User: The target is a DNA-binding XRE family transcriptional regulator from Nonomuraea soli.

Target sequence: MRTTTAPPARRPMVRLRTSQWDRIKRAHGYTTDEACAQKLQVARTTITRIKSGDVEPSQKFIAALLWHFQGARFEDLFEVVVSSNAAEPTR

Starting nanobody binder, numbered sequentially along the chain: QVQLVETGGGLVQAGGSLRLSCAASGNTISDYILGWYRQAPGKQRELVAAITPQGVTNYADSVQGRFTISRDNAKNAVYLQMNSLTPEDTAVYFCNAILLGPGLSSDEYDYWGQGTQVTVSS

Structure prediction before any mutation:
């Protein structure tokens, strides 16, 4: 029996563009991430974790943002990056 | 670079109306989010109204129903119609233009005018 280990999966992931988030928040009159999180019906800490990259935005979060911030396109607020299960290279 | 110049400010009696204009030069603003902000003495600058390239508008609660933002891409301009003015609307009003997009830096794509004074007397 041939057993092969699959190569590390490369997984596309979505990340929030934090500078664009800060700009569009301002254009909608929000002074804090907390106020905006309440409008989006998410926990106040969810925004912080998405901005840091600790949590990937869910489909629900992405839809809520694009609905609330009409006129912004997906590529304005989000980027797609690729991650790997392999250990990071040494520095 | 985009340069923004506000006009139309002045002195007006309470209950009156005023129309602000902002002319842009240096680049077309058709893809920018355009906005009006105001700053009263001793207060922080606050959003008054914004309008997207697609025409979607957003207003501060304090001006909803009284103020109307509009854009004219052919004239490279944005406007603010202000009705039912009160002394609390007294401020310097600033025009703003923001371009969103991948790889854009804030310093080159977030432009402000010099401001125009609006004074509402009793």
């Amino acid at each position: 029996m041939r057993t092969t280990t699959a190569p590390p999966a490369r997984r596309p992931m979505v990340r929030l563009r934090t500078s664009q988030w800060d700009r569009i928040k301002r254009a909608h009159g929000y002074t804090t991430d907390e106020a905006c999180a309440q409008k989006l019906q998410v926990a106040r800490t969810t925004i912080t974790r998405i901005k840091s990259g600790d949590v990937e935005p869910s489909q629900k979060f992405i839809a809520a943002l694009l609905w609330h911030f009409q006129g912004a396109r997906f590529e304005d607020l989000f980027e797609v990056v690729v991650s790997s299960n392999a250990a990071e290279p040494t520095r | 670079q985009v340069q923004l110049v506000e006009t139309g400010g002045g002195l007006v009696q309470a209950g009156g109306s005023l129309r602000l204009s902002c002319a842009a030069s240096g680049n077309t603003i058709s893809d920018y989010i355009l906005g009006w902000y105001r700053q009263a003495p001793g207060k922080q600058r606050e959003l008054v109204a914004a309008i997207t390239p697609q025409g979607v508008t957003n207003y501060a609660d304090s001006v909803q129903g009284r103020f109307t933002i509009s854009r004219d891409n052919a004239k490279n301009a944005v406007y603010l119609q202000m009705n039912s003015l009160t002394p609390e609307d007294t401020a310097v009003y600033f025009c703003n233009a923001i371009l969103l997009g991948p790889g854009l830096s804030s310093d080159e794509y977030d432009y402000w005018g010099q401001g125009t004074q609006v004074t509402v007397s009793s």

Advisor: All the structures and effects discussed here are computed predictions for the binding interface, not measurements.

User: Does mutating the binder's isoleucine 33 to asparagine, in CDR1, reduce predicted binding?

Advisor: Yes, it reduces it. Ile33 only grazes the target's Ile24 and Ala27, and with Asn33 the binder cannot be placed reliably. A polar amide probably suits that hydrophobic patch poorly. The starting design remains the incumbent, the best so far.

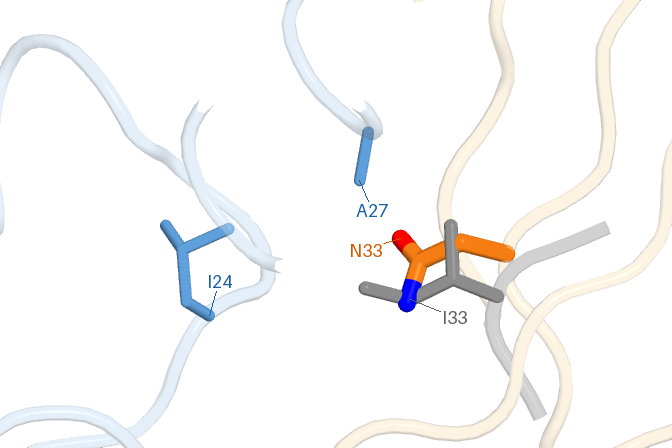
Isoleucine 33 to asparagine beside target Ile24 and Ala27, with the old side chain gray, the new one orange and target residues blue. In every panel, a dashed line is a polar contact in that particular model; the text counts only contacts that most of the models share.

User: What consequence does valine 56 to asparagine, in CDR2, have for modelled binding?

Advisor: Essentially none. Val56 rests against the target's Gln70, and Asn56 keeps that contact while adding a hydrogen bond. Elsewhere, binder Leu100 reaches target Ala72, but binder Ser106 loses its backbone hydrogen bond to target Arg23. The changes may cancel out, and the mutation is not kept.

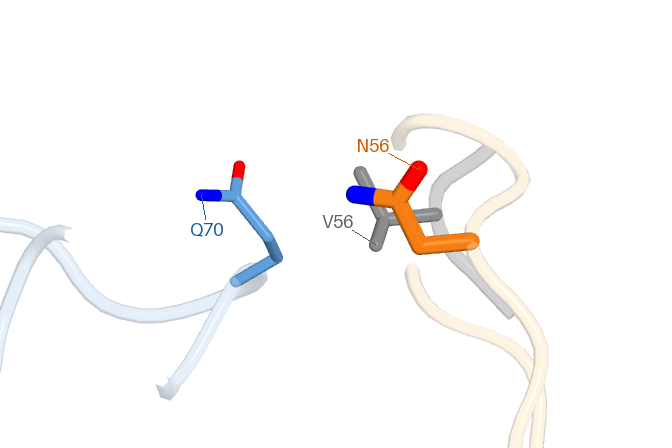
Valine 56 to asparagine, with target Gln70.

User: Is the serine 105 to glycine variant, in CDR3, predicted to bind worse than the incumbent?

Advisor: No, it is about equivalent. Both residues hydrogen-bond to the target's Arg23 through their backbone, so the serine side chain seems dispensable. The incumbent stays.

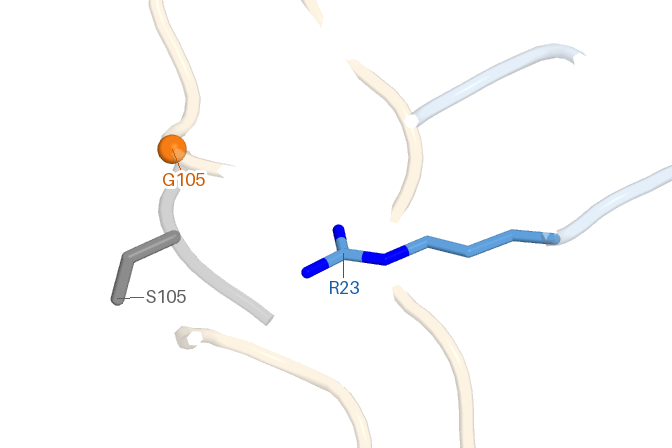
Serine 105 to glycine, with target Arg23.

User: Is predicted binding impaired by aspartate 110 to glutamate, in CDR3?

Advisor: Not at all; it's greatly enhanced. Asp110 forms a salt bridge with the target's Arg26. Glu110 keeps it, and also lies against Arg23 and pairs with its charge. The extra methylene plausibly lets one carboxylate reach both arginines on this helix.

Binder Leu99 gains a backbone hydrogen bond to target Gln20, which binder Tyr109 now touches too. The binder's Leu47 and Thr52 lose contacts with target His28, Gly29 and Gly71. This variant becomes the incumbent.

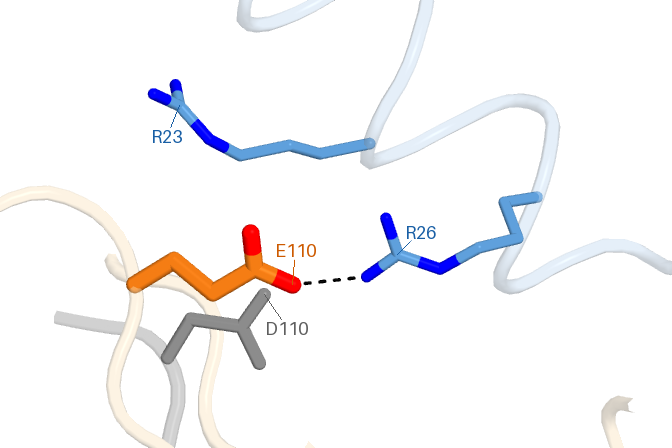
Aspartate 110 to glutamate, with target Arg23 and Arg26.

User: Does tyrosine 109 to alanine, next door in CDR3, reduce computed binding?

Advisor: Yes, it does. Tyr109 leans on the target's Gln20, whereas Ala109 touches Arg23 instead. The backbone hydrogen bond to Gln20 passes from binder Leu99 to Gly101, and Glu110 no longer nestles against Arg23. The tyrosine may help hold the loop in position, and it stays.

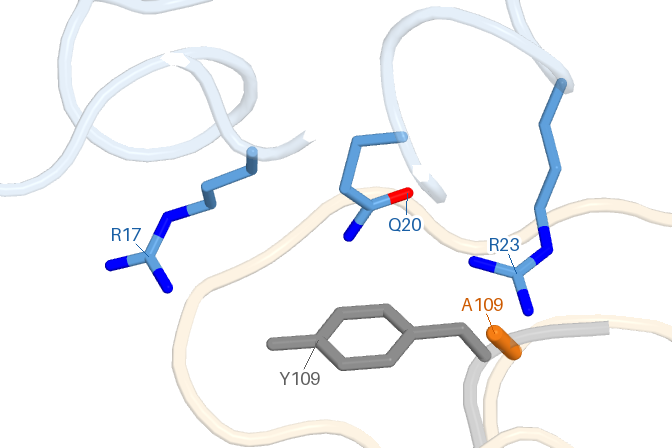
Tyrosine 109 to alanine, with target Arg17, Gln20 and Arg23.

User: How does proline 102 to alanine, in CDR3, affect predicted binding?

Advisor: Binding becomes much weaker. Pro102 only brushes the target's Arg73, yet the alanine variant has no dependable binding arrangement. So faint a contact doesn't explain the loss; proline's ring restricts the backbone and may preserve the loop's shape. Pro102 is retained.

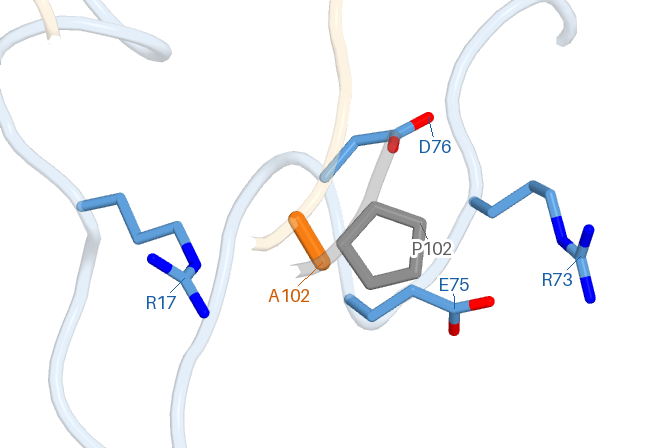
Proline 102 to alanine, with target Arg17, Arg73, Glu75 and Asp76.

User: Is the serine 106 to aspartate variant, also in CDR3, a worse binder than the incumbent in the models?

Advisor: No, it is better. Ser106 by now scarcely meets the target's Arg23, while Asp106 makes a backbone hydrogen bond to it. That bond doesn't itself require aspartate, but a negative charge probably suits this arginine-rich surface. The new incumbent carries Asp106 and Glu110.

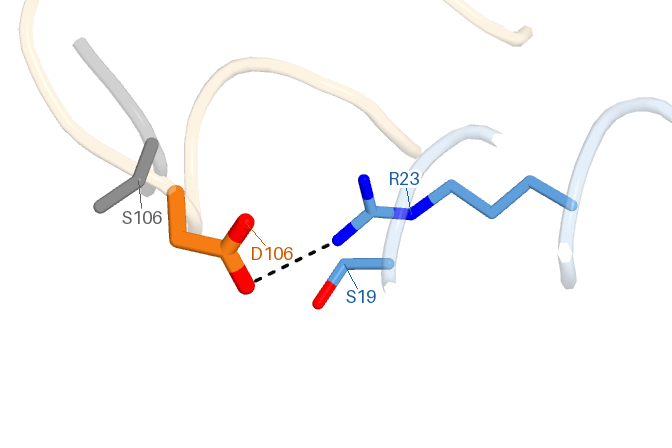
Serine 106 to aspartate, with target Ser19 and Arg23.

User: Is modelled binding impaired by tyrosine 109 to glycine?

Advisor: Yes, severely. In the incumbent, Tyr109 lies against both Gln20 and Arg23 of the target; with Gly109, the binder's placement becomes uncertain. Glycine removes the side chain and may loosen the backbone right beside Glu110. The mutation is dropped.

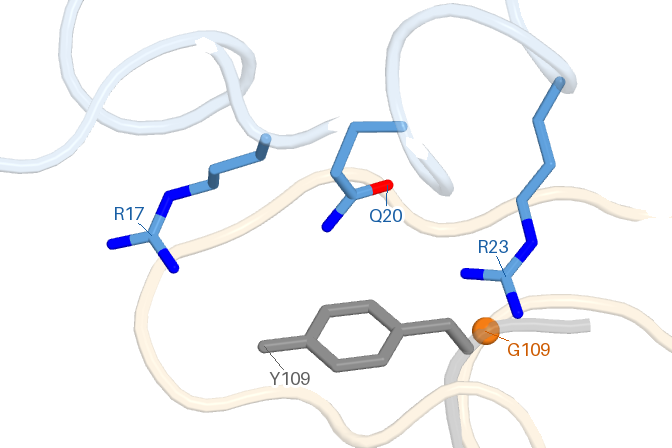
Tyrosine 109 to glycine, with target Arg17, Gln20 and Arg23.

User: Does tyrosine 109 to serine lower the predicted affinity?

Advisor: Yes, by a lot. Ser109 still touches the target's Arg23 but gives up Gln20. Binder Leu100 now meets Gln20, and the backbone hydrogen bond again moves from Leu99 to Gly101. A hydroxyl on a short side chain apparently cannot stand in for tyrosine, so the incumbent holds.

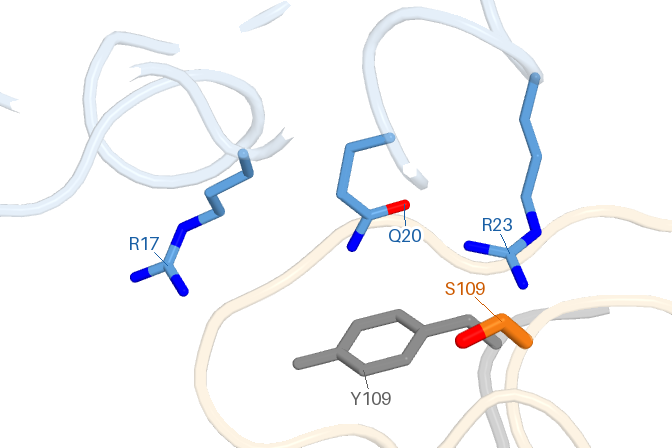
Tyrosine 109 to serine, with target Arg17, Gln20 and Arg23.

User: What does glutamate 110 to glycine do to computed binding?

Advisor: It becomes far weaker. Glycine has nothing to replace the salt bridges with the target's Arg23 and Arg26, and no trustworthy complex emerges. Together with the gain over aspartate, this suggests that both charge and reach matter here. Glu110 stays.

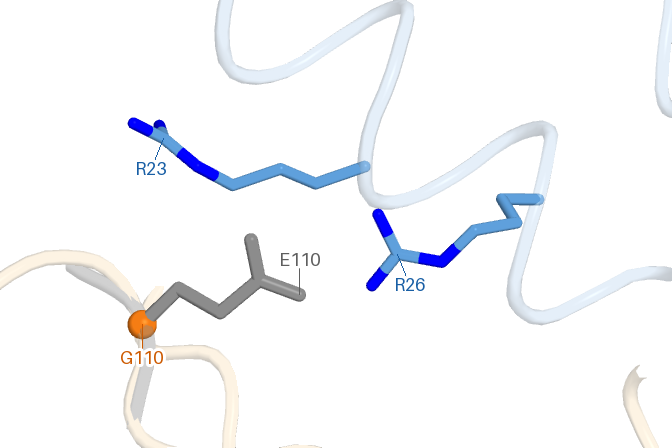
Glutamate 110 to glycine, with the variant laid onto the earlier design's pose beside target Arg23 and Arg26.

User: Is the tyrosine 109 to phenylalanine variant expected to bind worse than the incumbent?

Advisor: Yes, it is worse, though the drop is smaller than with glycine or serine. Phe109 keeps the contact with target Gln20 but loses Arg23, and binder Asn58 loses its hydrogen bond to the backbone of target His28. The ring seems to do only part of the job. Tyrosine's hydroxyl may help seat it, although no hydrogen bond from that group is evident. Tyr109 stays.

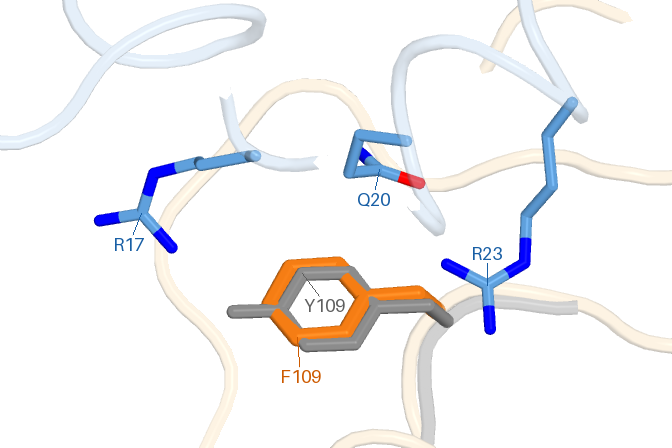
Tyrosine 109 to phenylalanine, with target Arg17, Gln20 and Arg23.

User: Is predicted binding impaired by leucine 100 to lysine, in CDR3?

Advisor: Yes, badly. Leu100 sits against the target's Ile24 and Asp76 and makes a backbone hydrogen bond to Arg73. With Lys100, the binder has no reliable position. Lysine might seem a partner for Asp76, but it probably brings an unwelcome charge against hydrophobic Ile24 and near the target's arginines. Leucine is kept.

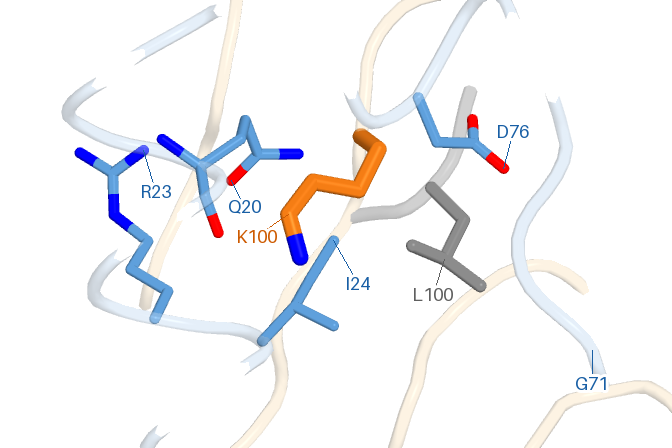
Leucine 100 to lysine, with the variant laid onto the earlier design's pose beside target Gln20, Arg23, Ile24, Gly71 and Asp76.

User: Does isoleucine 33 to phenylalanine reduce modelled binding?

Advisor: Yes, sharply. Where Ile33 skims the target's Ile24 and Ala27, Phe33 presses on both, as well as His28 and Gly71, and the binder shifts. Its framework Tyr37 trades close contact and a hydrogen bond with target Arg26 for a bond to that residue's backbone, and its Ala50 leaves target Ala27. New contacts from binder Leu47 and Gly101 don't compensate. Given the asparagine result, this spot seems to suit a hydrophobic side chain of moderate size. Ile33 stays.

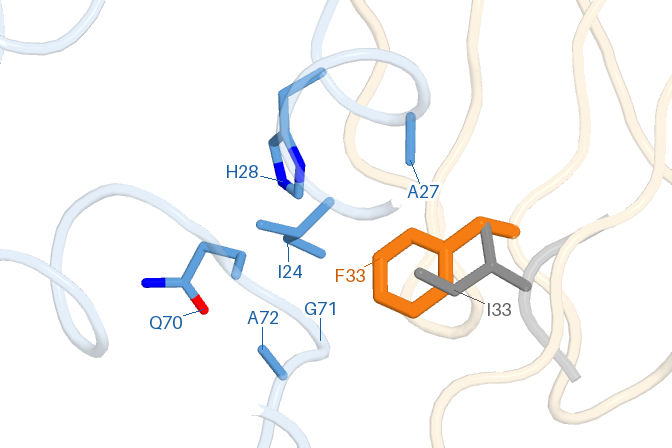
Isoleucine 33 to phenylalanine, with target Ile24, Ala27, His28, Gln70, Gly71 and Ala72.

User: What consequence does leucine 99 to arginine, in CDR3, have for predicted binding?

Advisor: Binding becomes stronger. Both residues make the same backbone hydrogen bond to the target's Gln20, and the arginine side chain adds no contact of its own. The gains lie elsewhere: binder Pro102 settles against target Glu75, and binder Asp106 hydrogen-bonds to target Ser19. The effect may be indirect, through the shape of the loop. Arg99 joins Asp106 and Glu110 in the incumbent.

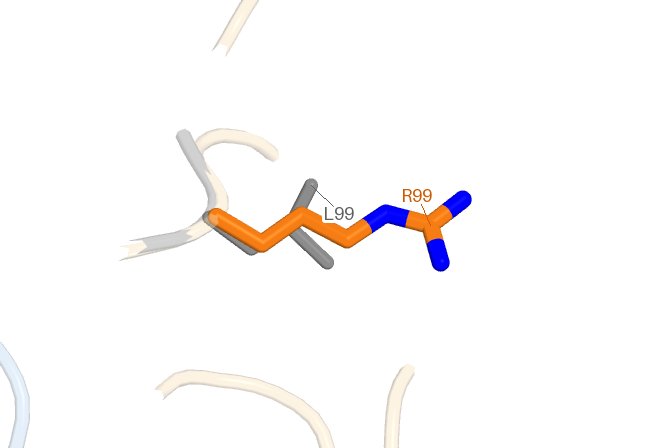
Leucine 99 to arginine, with no target residue close enough to be drawn.

User: Is the tyrosine 109 to tryptophan variant predicted to bind worse than the incumbent?

Advisor: Yes, far worse. Tyr109 here rests on the target's Gln20, whereas Trp109 meets Arg23. Binder Tyr37 loses its hold on target Arg26, and binder Leu47 leaves target Ala27. Fresh contacts from binder Ile33, Thr52 and Ile98 don't make up for this. The larger ring may pry the interface out of alignment, and the mutation is not kept.

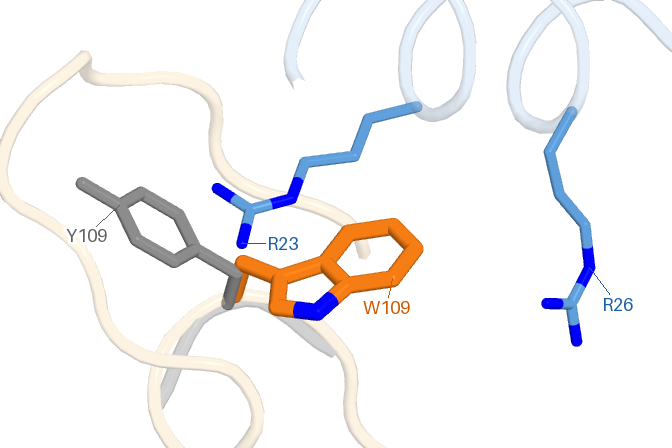
Tyrosine 109 to tryptophan, with the old binder laid onto the new pose beside target Arg23 and Arg26.

User: Is computed binding impaired by glycine 103 to leucine, in CDR3?

Advisor: Yes, it's impaired. Neither residue does more than graze the target's Arg17. Binder Tyr109 regains contact with target Arg23, but binder Asp106 loses both its hydrogen bond to Ser19 and the salt bridge it has with Arg23 in the incumbent. Glycine may permit a turn that positions Asp106, so it stays.

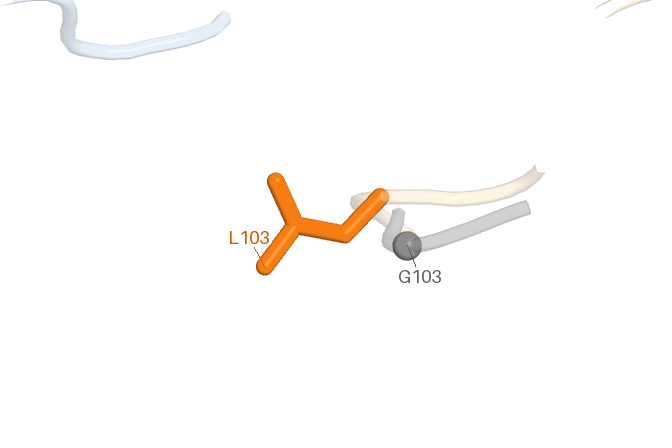
Glycine 103 to leucine, with no target residue close enough to be drawn.

User: Which design comes out best, and what does this target want from a binder?

Advisor: The best combines aspartate 110 to glutamate, serine 106 to aspartate and leucine 99 to arginine. Its interface is modelled with confidence, and it is predicted to bind far better than the starting design.

Final sequence: QVQLVETGGGLVQAGGSLRLSCAASGNTISDYILGWYRQAPGKQRELVAAITPQGVTNYADSVQGRFTISRDNAKNAVYLQMNSLTPEDTAVYFCNAIRLGPGLSDDEYEYWGQGTQVTVSS

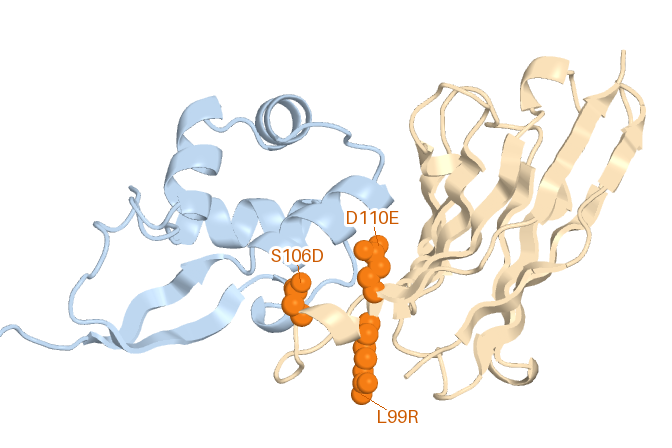
The whole final complex, with the target pale blue, the binder pale orange and the side chains that differ from the start as orange spheres.

Above all, the predictions favor acidic CDR3 side chains facing the target's helical arginines: Glu110, long enough to reach Arg23 and Arg26, and Asp106, which engages Arg23 and Ser19. They favor tyrosine at binder position 109, against target Gln20, over every replacement tried, and moderately sized hydrophobic residues at 33 and 100, near target Ile24 and Asp76. Pro102, Gly103 and Arg99 appear to help through loop shape. Binder Tyr37 and Trp112 on target Arg26, and binder Asn58 on target His28, add support, though they are not varied here.

In the models, binder positions 56 and 105 tolerate the swaps tried without benefit. The changes to avoid are removing the carboxylate at 110, lysine at 100, a polar or bulky residue at 33, replacing Tyr109, and disturbing the proline–glycine pair at 102 and 103.